Student: The target is a bacterial BrnT family toxin: MKFEYDSEKSVSNHNKHGINFHEAQSLWEDPEYIEIPAITSDEPQFLVIGKINGKHWSGVITYRGECIRIISVRRSRKEEIDLYES

The starting antibody Fv, numbered sequentially along each chain, is: VH: QVQLQQSGPRLVRPSQTLSLTCAISGDSITNPYFDWSWIRQSPSRGLEWLGRTFFFRGWFNDYAVSVKSRITVNPDTSRNQFTLQLNSVTPEDTALYYCARGGFGASRGRGGFAYWGQGTLVTVSS VL: QSALTQPASVSGSPGQSITISCTGTSSDFDDRNRFSWYQQHPDKAPKVLLYKTSKRPSGVSSRFSGSKSGNTASLTISGLQAEDQADYHCSSLGPRNKFVFGGGTKLTVL

Here is the predicted structure of the unmutated complex.
């Protein structure tokens, strides 16, 4: 599995949300992670919900060929947790 | 108890639209924990997933690449049902059609397709 | 041209154990894929036997078990019974989220 991202966005995400995009790659190590479409007006995006060290995180991504481009990551909201745990 | 009841014509002529309905009882089509799929079965292709509709912060659809240009799956919340429309059918669309409820995480094997309609054999023939 | 390959048929005698394989044939399959298994008797809708590769729904006999190694999932039926004679289908979805079914396996109980 290959990842790409904007390094300045990764630093900003860590400052705002407590996780950088290298750390966020651990979402795909959760065998129970889920991926759902996100509402977008342009390129297709997806919401990935998973656990890292017992905490729920939600990432917005897009696909670039075989690569996963990470756009943003934050703590999961309640409805996202509820979906994951259902 | 969740039940899925199918209805629709059993004979469709080539070039016409195949249209089937799946009525849901015991659950809501807007339940965000589930998605609602159409699956067909033929001797030559076995089981084939066609597409789904689901509600999570809005309505979404996913369709199999093989039928994406011809398929529409529409929810109807007032009747708690969803429909399959497959345009421009040919005899190769002859199959036994099922509707099924999957878990929202069913894409990773979560829950699987635990509830199925009774099946509708649709013949495409002149 | 199913992305999941199953043997066309398998057979066994009452009381024996049999295993049905399901192998992903493209690079989209890896050790993160999860598999479901369905039993289908003639003229009936498929019935889920296993999901998440190895989990049994309530009401499914513990004689059915599942596992995977790499991109190959296995359904094992122990203590084979006449009622197990049916078609068996695997399905999977990996990253990039296409539902696929295997071609199906006809189990004959001799």
């Amino acid at each position: 599995m290959k990842f790409e991202y904007d390094s300045e966005k990764s630093v900003s995400n860590h400052n705002k949300h407590g996780i950088n995009f290298h750390e966020a790659q651990s979402l795909w190590e959760d065998p129970e992670y889920i991926e759902i479409p996100a509402i977008t007006s342009d390129e297709p995006q997806f919401l990935v919900i998973g656990k890292i060290n017992g905490k729920h995180w939600s990432g917005v991504i897009t696909y670039r060929g075989e690569c996963i481009r990470i756009i943003s990551v934050r703590r999961s909201r309640k409805e996202e947790i509820d979906l994951y745990e259902s | 108890q969740v039940q899925l009841q199918q209805s629709g014509p059993r004979l469709v002529r080539p070039s016409q639209t195949l249209s089937l309905t799946c009525a849901i009882s015991g659950d809501s089509i807007t339940n965000p924990y589930f998605d609602w799929s159409w699956i067909r079965q033929s001797p030559s292709r076995g089981l084939e997933w066609l597409g789904r509709t689901f509600f999570f912060r809005g309505w979404f659809n996913d369709y199999a690449v093989s039928v994406k240009s011809r398929i529409t799956v529409n929810p109807d919340t007032s009747r708690n049902q969803f429909t399959l429309q497959l345009n421009s059918v040919t005899p190769e669309d002859t199959a036994l059609y099922y509707c099924a409820r999957g878990g929202f995480g069913a894409s990773r094997g979560r829950g699987g397709f635990a509830y199925w309609g009774q099946g509708t054999l649709v013949t495409v023939s002149s | 041209q199913s992305a999941l390959t199953q043997p066309a048929s398998v057979s066994g005698s009452p009381g024996q154990s049999i295993t049905i394989s399901c192998t992903g044939t493209s690079s989209d399959f890896d050790d993160r894929n999860r598999f479901s298994w369905y039993q289908q008797h003639p003229d009936k809708a498929p019935k889920v036997l296993l999901y998440k590769t190895s989990k049994r729904p309530s009401g499914v006999s513990s004689r059915f078990s599942g596992s995977k190694s790499g991109n190959t999932a296995s359904l094992t039926i122990s203590g084979l019974q006449a009622e197990d004679q049916a078609d068996y289908h695997c399905s999977s979805l990996g990253p990039r989220n296409k539902f696929v079914f295997g071609g199906g396996t006809k189990l004959t109980v001799l």

How does it sit?

Tutor: Every structure and outcome here is computed, with no experimental confirmation. Heavy-chain Phe54, Phe56, Phe60 and Phe104 cover a hydrophobic patch around target Ile36, Pro37, Ile39 and Leu83, while heavy-chain Arg57 pairs with target Glu79 and Glu80. The light chain reaches target Trp28, Glu32, Glu35 and Tyr63. This design is our parent sequence until a candidate outranks it.

Student: Heavy-chain Phe56 rests on target Ile36 and Leu83, and heavy-chain Arg110 hydrogen-bonds to the backbone of target Ser86. Can I order Phe56Val with Arg110Thr without worrying about losing binding?

Tutor: No, predicted binding drops sharply, and the antibody cannot be placed reliably. Valine may be too short for the patch, though the two effects are not separated.

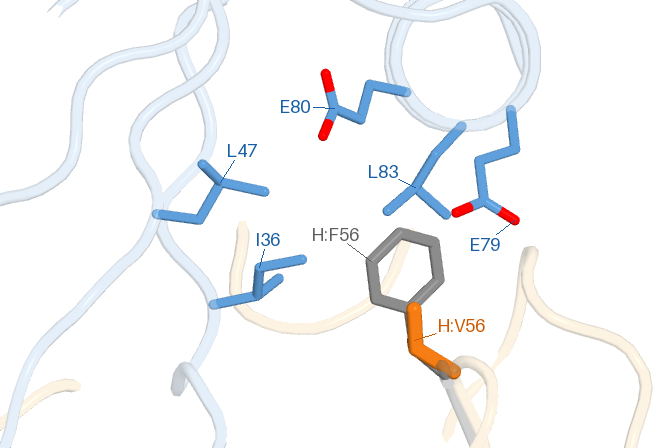
Heavy-chain Phe56Val is overlaid on the earlier pose near target Ile36 and Leu83, with the old side chain gray, the new orange and the target blue. Only one of the repeated predictions is pictured each time, with dashes for its possible hydrogen bonds; the description keeps to bonds found in a majority of the models.

Student: Light-chain Arg32 touches target Met1 and Trp28, and light-chain Arg96 touches target Tyr63. Both also hydrogen-bond to target backbone. Describe the binding consequence of Arg32Tyr with Arg96Tyr.

Tutor: Decline, as predicted. No dependable pose emerges, but tyrosine may fail to replace the charge or hydrogen bonding at one or both sites.

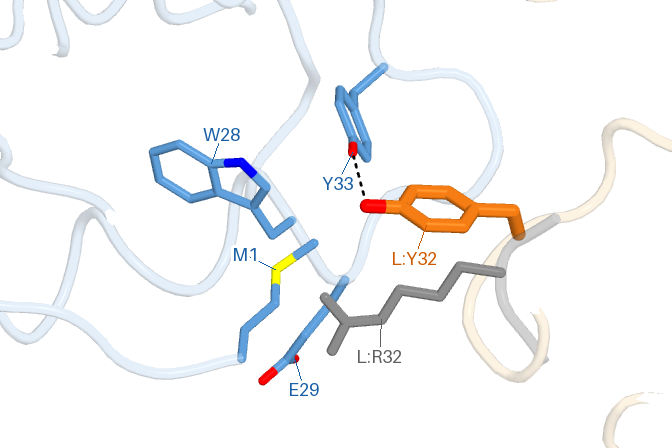
Light-chain Arg32Tyr is shown near target Met1 and Trp28.

Student: Heavy-chain Arg110Asn changes the residue bonded to target Ser86. Is this candidate going to bind worse?

Tutor: No, it is predicted to bind better and becomes the parent sequence. The asparagine makes no lasting target contact, but light-chain Arg32 now touches target Pro31, and light-chain Arg34 bonds to the backbone of target Tyr33. Removing the long arginine may let the loops settle better.

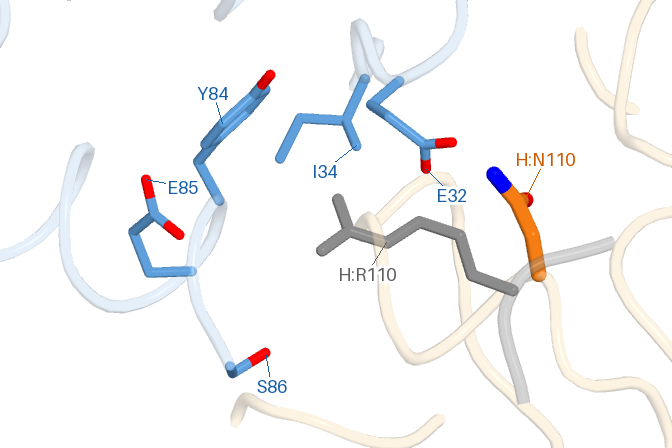
Heavy-chain Arg110Asn is shown near target Glu85 and Ser86.

Student: Heavy-chain Phe60 covers target Pro37, Ala38 and Ile39, and heavy-chain Phe104 meets target Ile36. Can I safely order Phe60Tyr with Phe104Glu?

Tutor: No, binding likely falls steeply, and the pose becomes uncertain. Burying glutamate against isoleucine is a plausible cost, although the tyrosine could contribute.

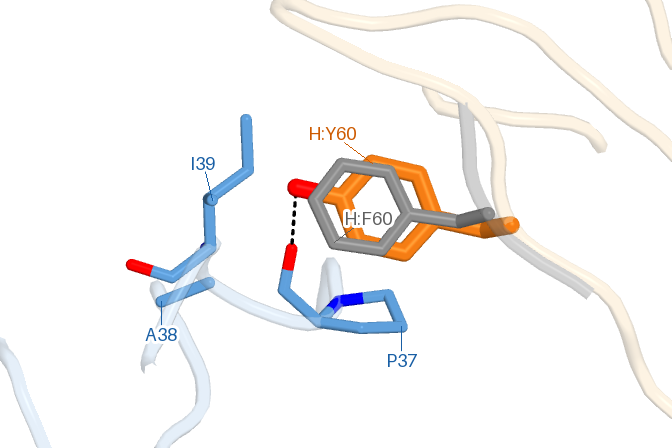
Heavy-chain Phe60Tyr is shown beside target Pro37, Ala38 and Ile39.

Student: Heavy-chain Phe54 touches target Pro37, and heavy-chain Arg57 forms salt bridges with target Glu79 and Glu80. How would you sum up Phe54Asn with Arg57Lys?

Tutor: A large predicted decline, without a trustworthy pose. Polar asparagine may suit the proline surface poorly, and lysine may not reproduce arginine's geometry.

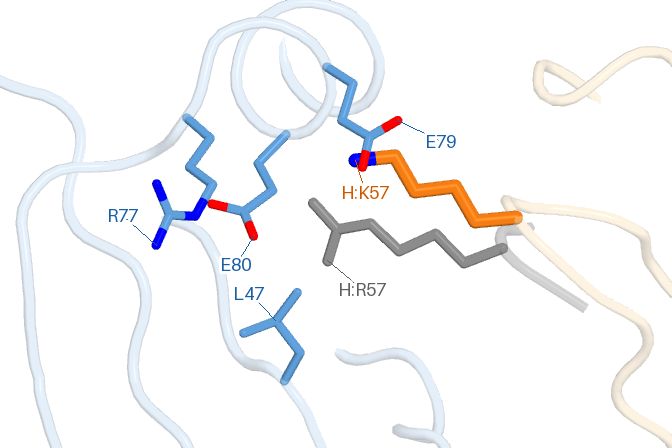
Heavy-chain Arg57Lys is overlaid on the earlier pose near target Glu79 and Glu80.

Student: Heavy-chain Arg108 now lies against target Ser86, with their backbones hydrogen-bonded, and light-chain Arg32 touches target Pro31 and Tyr33. Is Arg108Tyr with Arg32Lys going to bind worse?

Tutor: No, about equally in the prediction, so the parent sequence stays. The tyrosine only grazes target Ser86, whose backbone gains a bond from heavy-chain Ser107. The lysine meets target Met1 and Trp28 and pairs with target Glu29. Gains and losses may cancel.

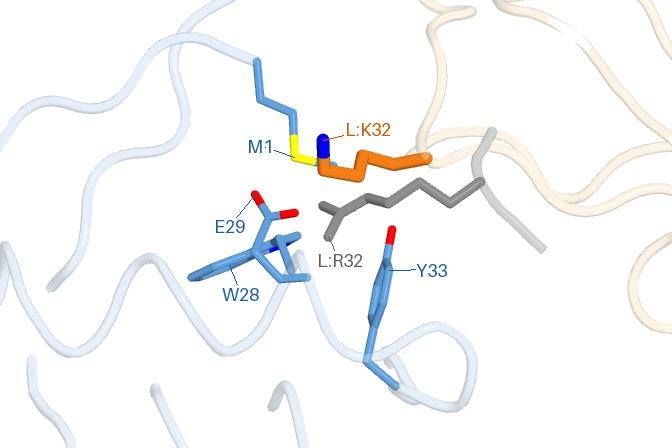
Light-chain Arg32Lys is shown near target Trp28 and Glu29, with the old binder overlaid on the new pose.

Student: Light-chain Asn97 touches and hydrogen-bonds to target Glu35. Can I order Asn97His without losing binding?

Tutor: No, binding likely drops. Histidine keeps those contacts and adds target Phe46, while light-chain Arg32 loses target Pro31. That exchange does not clearly explain the decline.

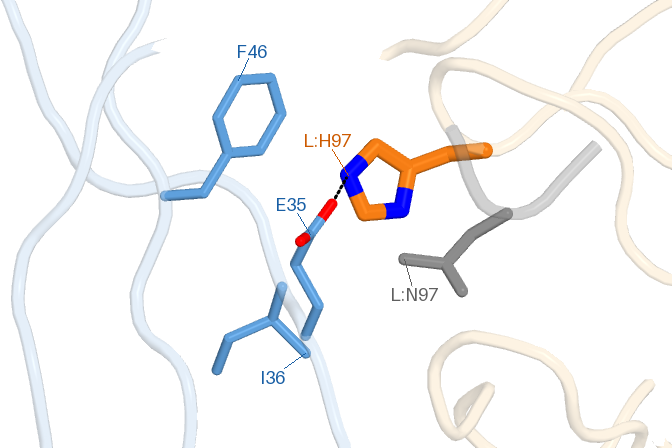
Light-chain Asn97His is shown near target Glu35 and Phe46.

Student: Light-chain Arg96 leans on target Tyr63 and bonds to the backbone of target Gly65. Briefly, what is the consequence of Arg96Gly?

Tutor: A steep decline in predicted binding, with no reliable placement. Glycine removes the side chain and adds flexibility, so it probably costs both contacts and loop shape.

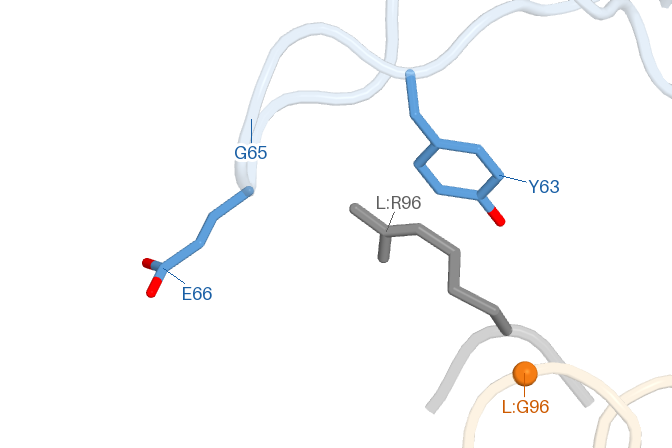
Light-chain Arg96Gly is shown near target Tyr63, Gly65 and Glu66.

Student: Heavy-chain Tyr33 contacts target Asp82, Leu83 and Ser86, and heavy-chain Phe60 spans target Pro37 to Ile39. Is Tyr33Phe with Phe60Leu going to bind worse?

Tutor: No, it should bind better by the prediction, and both mutations join the parent sequence. Phenylalanine keeps the tyrosine's contacts, suggesting the hydroxyl is dispensable, and leucine retains target Pro37 and Ile39. Heavy-chain Phe54 gains target Ile36, and the heavy-chain Gly105 backbone bonds to target Ser86. Trimming either side chain may allow a closer fit.

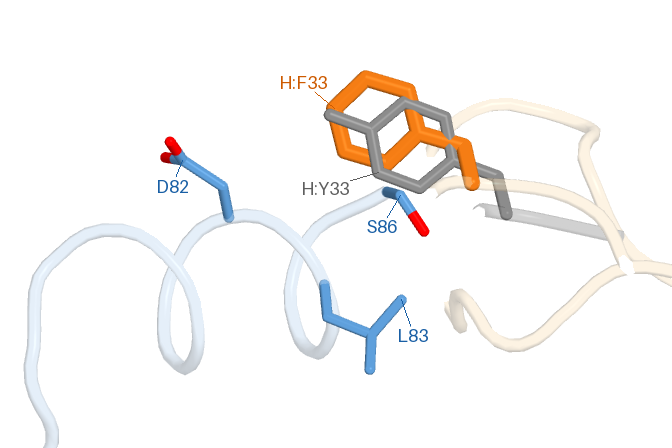
Heavy-chain Tyr33Phe is shown beside target Asp82, Leu83 and Ser86.

Student: Heavy-chain Arg57 pairs with target Glu79 and Glu80, close to target Arg74 and Arg77. Heavy-chain Ser107 bonds to the backbone of target Glu85 and Ser86. Can I order Arg57Lys with Ser107Asp without worry?

Tutor: No, expect a large loss of binding. Lysine keeps both salt bridges, whereas aspartate holds no stable contact. The lost backbone bonds may be responsible, but lysine is not ruled out.

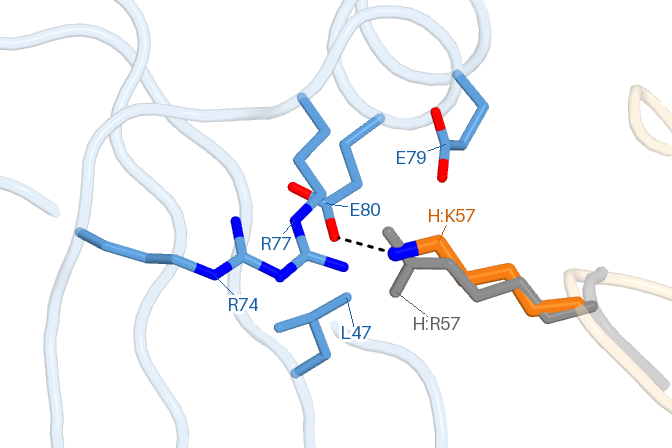
Heavy-chain Arg57Lys is shown among target Arg74, Arg77, Glu79 and Glu80.

Student: Heavy-chain Arg108 touches target Ser86, and light-chain Arg34 bonds to the backbone of target Pro31, Glu32 and Tyr33. Describe Arg108Asn with Arg34Lys.

Tutor: Improvement is the prediction, and both are carried forward. Asparagine still touches target Ser86, while lysine keeps only the bond to target Tyr33. Light-chain Arg32 gains target Met1, and light-chain Arg96 gains target Phe46 and a salt bridge to target Glu66. The benefit may come from these adjustments elsewhere.

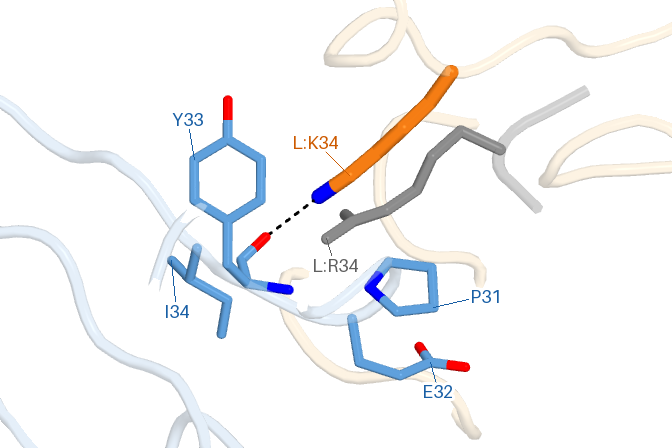
Light-chain Arg34Lys is shown near target Pro31, Glu32 and Tyr33.

Student: Heavy-chain Phe33 covers target Asp82, Leu83 and Ser86, while light-chain Pro95 just brushes target Tyr33, Glu35 and Tyr63. Is Phe33Ser with Pro95Phe going to bind worse?

Tutor: Yes, worse, as modelled. The new phenylalanine reaches target Met1, Tyr63 and Ile68, but serine merely skims target Ser86. Heavy-chain Leu60 and light-chain Arg32 and Lys34 also lose contacts, so the added packing apparently fails to compensate.

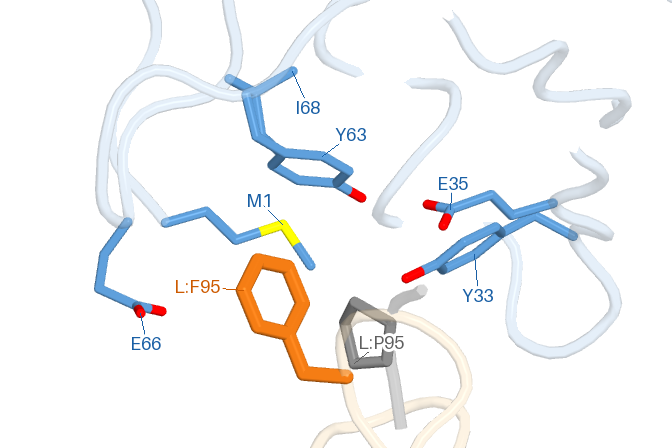
Light-chain Pro95Phe is shown near target Met1, Tyr63 and Ile68.

Student: Heavy-chain Phe54 sits against target Ile36 and Pro37. Can I order Phe54Met without losing binding?

Tutor: Yes, predicted binding holds steady, and the parent sequence is unchanged. Methionine keeps only target Ile36, suggesting that a hydrophobic side chain suffices without a ring.

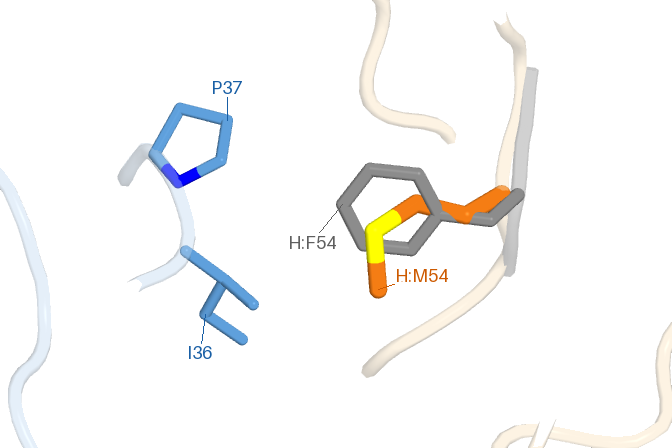
Heavy-chain Phe54Met is shown beside target Ile36 and Pro37.

Student: Heavy-chain Phe56 now contacts target Ile36, Glu79, Glu80 and Leu83, and heavy-chain Arg57 pairs with both glutamates. Sum up Phe56Arg with Arg57Tyr.

Tutor: A large computed decline, leaving no credible pose. The pair probably puts charge against hydrophobic residues while removing it from where the salt bridges form.

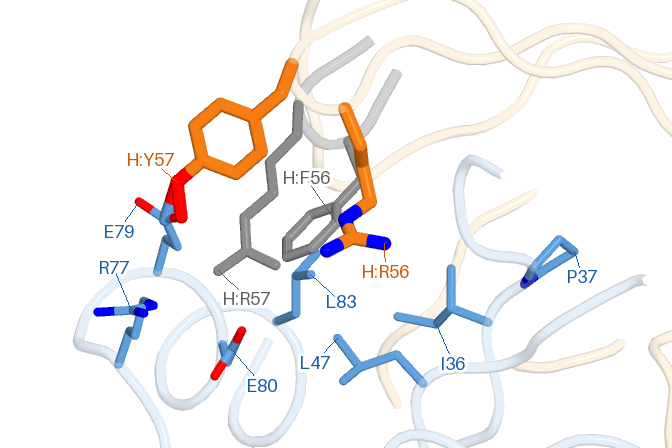
Heavy-chain Phe56Arg and Arg57Tyr are shown near target Ile36, Glu79, Glu80 and Leu83.

Student: The heavy-chain Gly105 backbone bonds to target Ser86, and light-chain Arg32 touches target Met1 and Tyr33. Is Gly105Arg with Arg32Leu going to bind worse?

Tutor: Yes, far worse in the prediction. The new arginine pairs with target Glu32 and bonds to the backbone of target Tyr84, while leucine hardly reaches target Trp28 and Glu29. Light-chain Asn97 gains contact with target Glu35, but heavy-chain Ala106 and Ser107 and light-chain Lys34 lose their bonds to target backbone. Those losses may outweigh the gains, and either mutation could cause them.

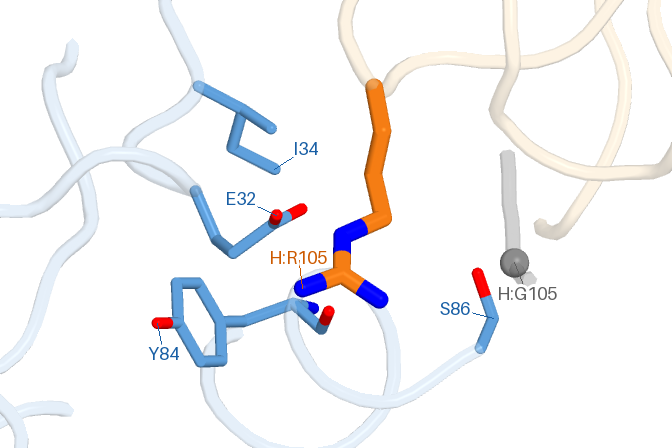
Heavy-chain Gly105Arg is shown near target Glu32, Tyr84 and Ser86, with the old binder overlaid on the new pose.

Student: Heavy-chain Phe56Leu replaces the ring lying among target Ile36, Glu79, Glu80 and Leu83. Can I order it without worry?

Tutor: No, binding likely drops a great deal. Leucine reaches only target Leu83, and heavy-chain Arg57 loses its salt bridge to target Glu80. The ring seems both to fill the site and to position its neighbor, which also fits the valine and arginine candidates.

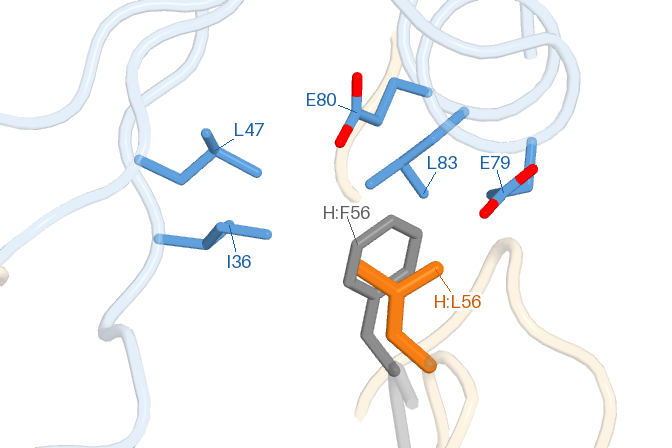
Heavy-chain Phe56Leu is shown near target Ile36, Glu80 and Leu83.

Student: Light-chain Pro95 makes only glancing contact with target Tyr33, Glu35 and Tyr63. Describe Pro95Arg.

Tutor: Decline is predicted. Arginine reaches target Met1, Tyr63 and Ile68, and light-chain Arg32 and Asn97 gain hydrogen bonds, but light-chain Arg96 loses its salt bridge to target Glu66. Proline may serve to shape the loop, consistent with the phenylalanine candidate.

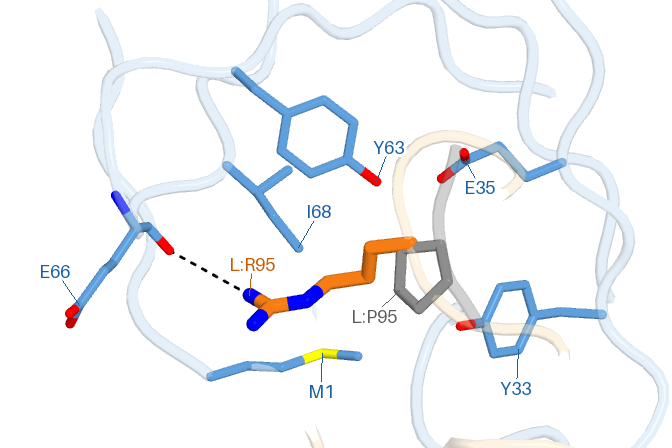
Light-chain Pro95Arg is shown near target Tyr63, Glu66 and Ile68.

Student: Which design ranks highest overall?

Tutor: The one carrying heavy-chain Tyr33Phe, Phe60Leu, Arg108Asn and Arg110Asn with light-chain Arg34Lys. It is predicted to bind far better than the start, through a confidently modelled interface: VH: QVQLQQSGPRLVRPSQTLSLTCAISGDSITNPFFDWSWIRQSPSRGLEWLGRTFFFRGWLNDYAVSVKSRITVNPDTSRNQFTLQLNSVTPEDTALYYCARGGFGASNGNGGFAYWGQGTLVTVSS VL: QSALTQPASVSGSPGQSITISCTGTSSDFDDRNKFSWYQQHPDKAPKVLLYKTSKRPSGVSSRFSGSKSGNTASLTISGLQAEDQADYHCSSLGPRNKFVFGGGTKLTVL

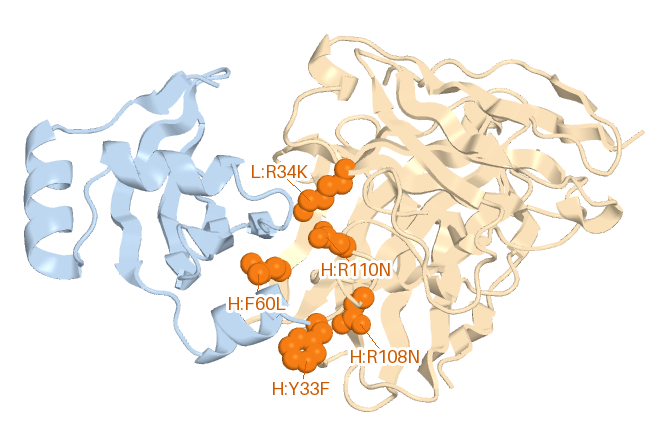
The final complex shows the target in pale blue, the binder in pale orange and side chains that differ from the start as orange spheres.

Student: What does this target want from a binder?

Tutor: The predictions favor hydrophobic cover over target Ile36, Pro37, Ile39 and Leu83. Heavy-chain Phe56 has the clearest need for its ring, supported by heavy-chain Phe33 and Phe104, while heavy-chain positions 54 and 60 accept methionine and leucine respectively.

Around that patch, they favor positive side chains facing glutamates: light-chain Arg96 at target Glu66, light-chain Lys52 at target Glu32, and heavy-chain Arg57, though never changed alone, at target Glu79 and Glu80. They also favor small residues at heavy-chain 105 to 107, whose backbone holds target Ser86, and asparagine over arginine at heavy-chain 110.

They argue against shrinking heavy-chain Phe56, stripping light-chain Arg96, enlarging light-chain Pro95 or Asn97 and, less certainly, putting charge into the hydrophobic patch.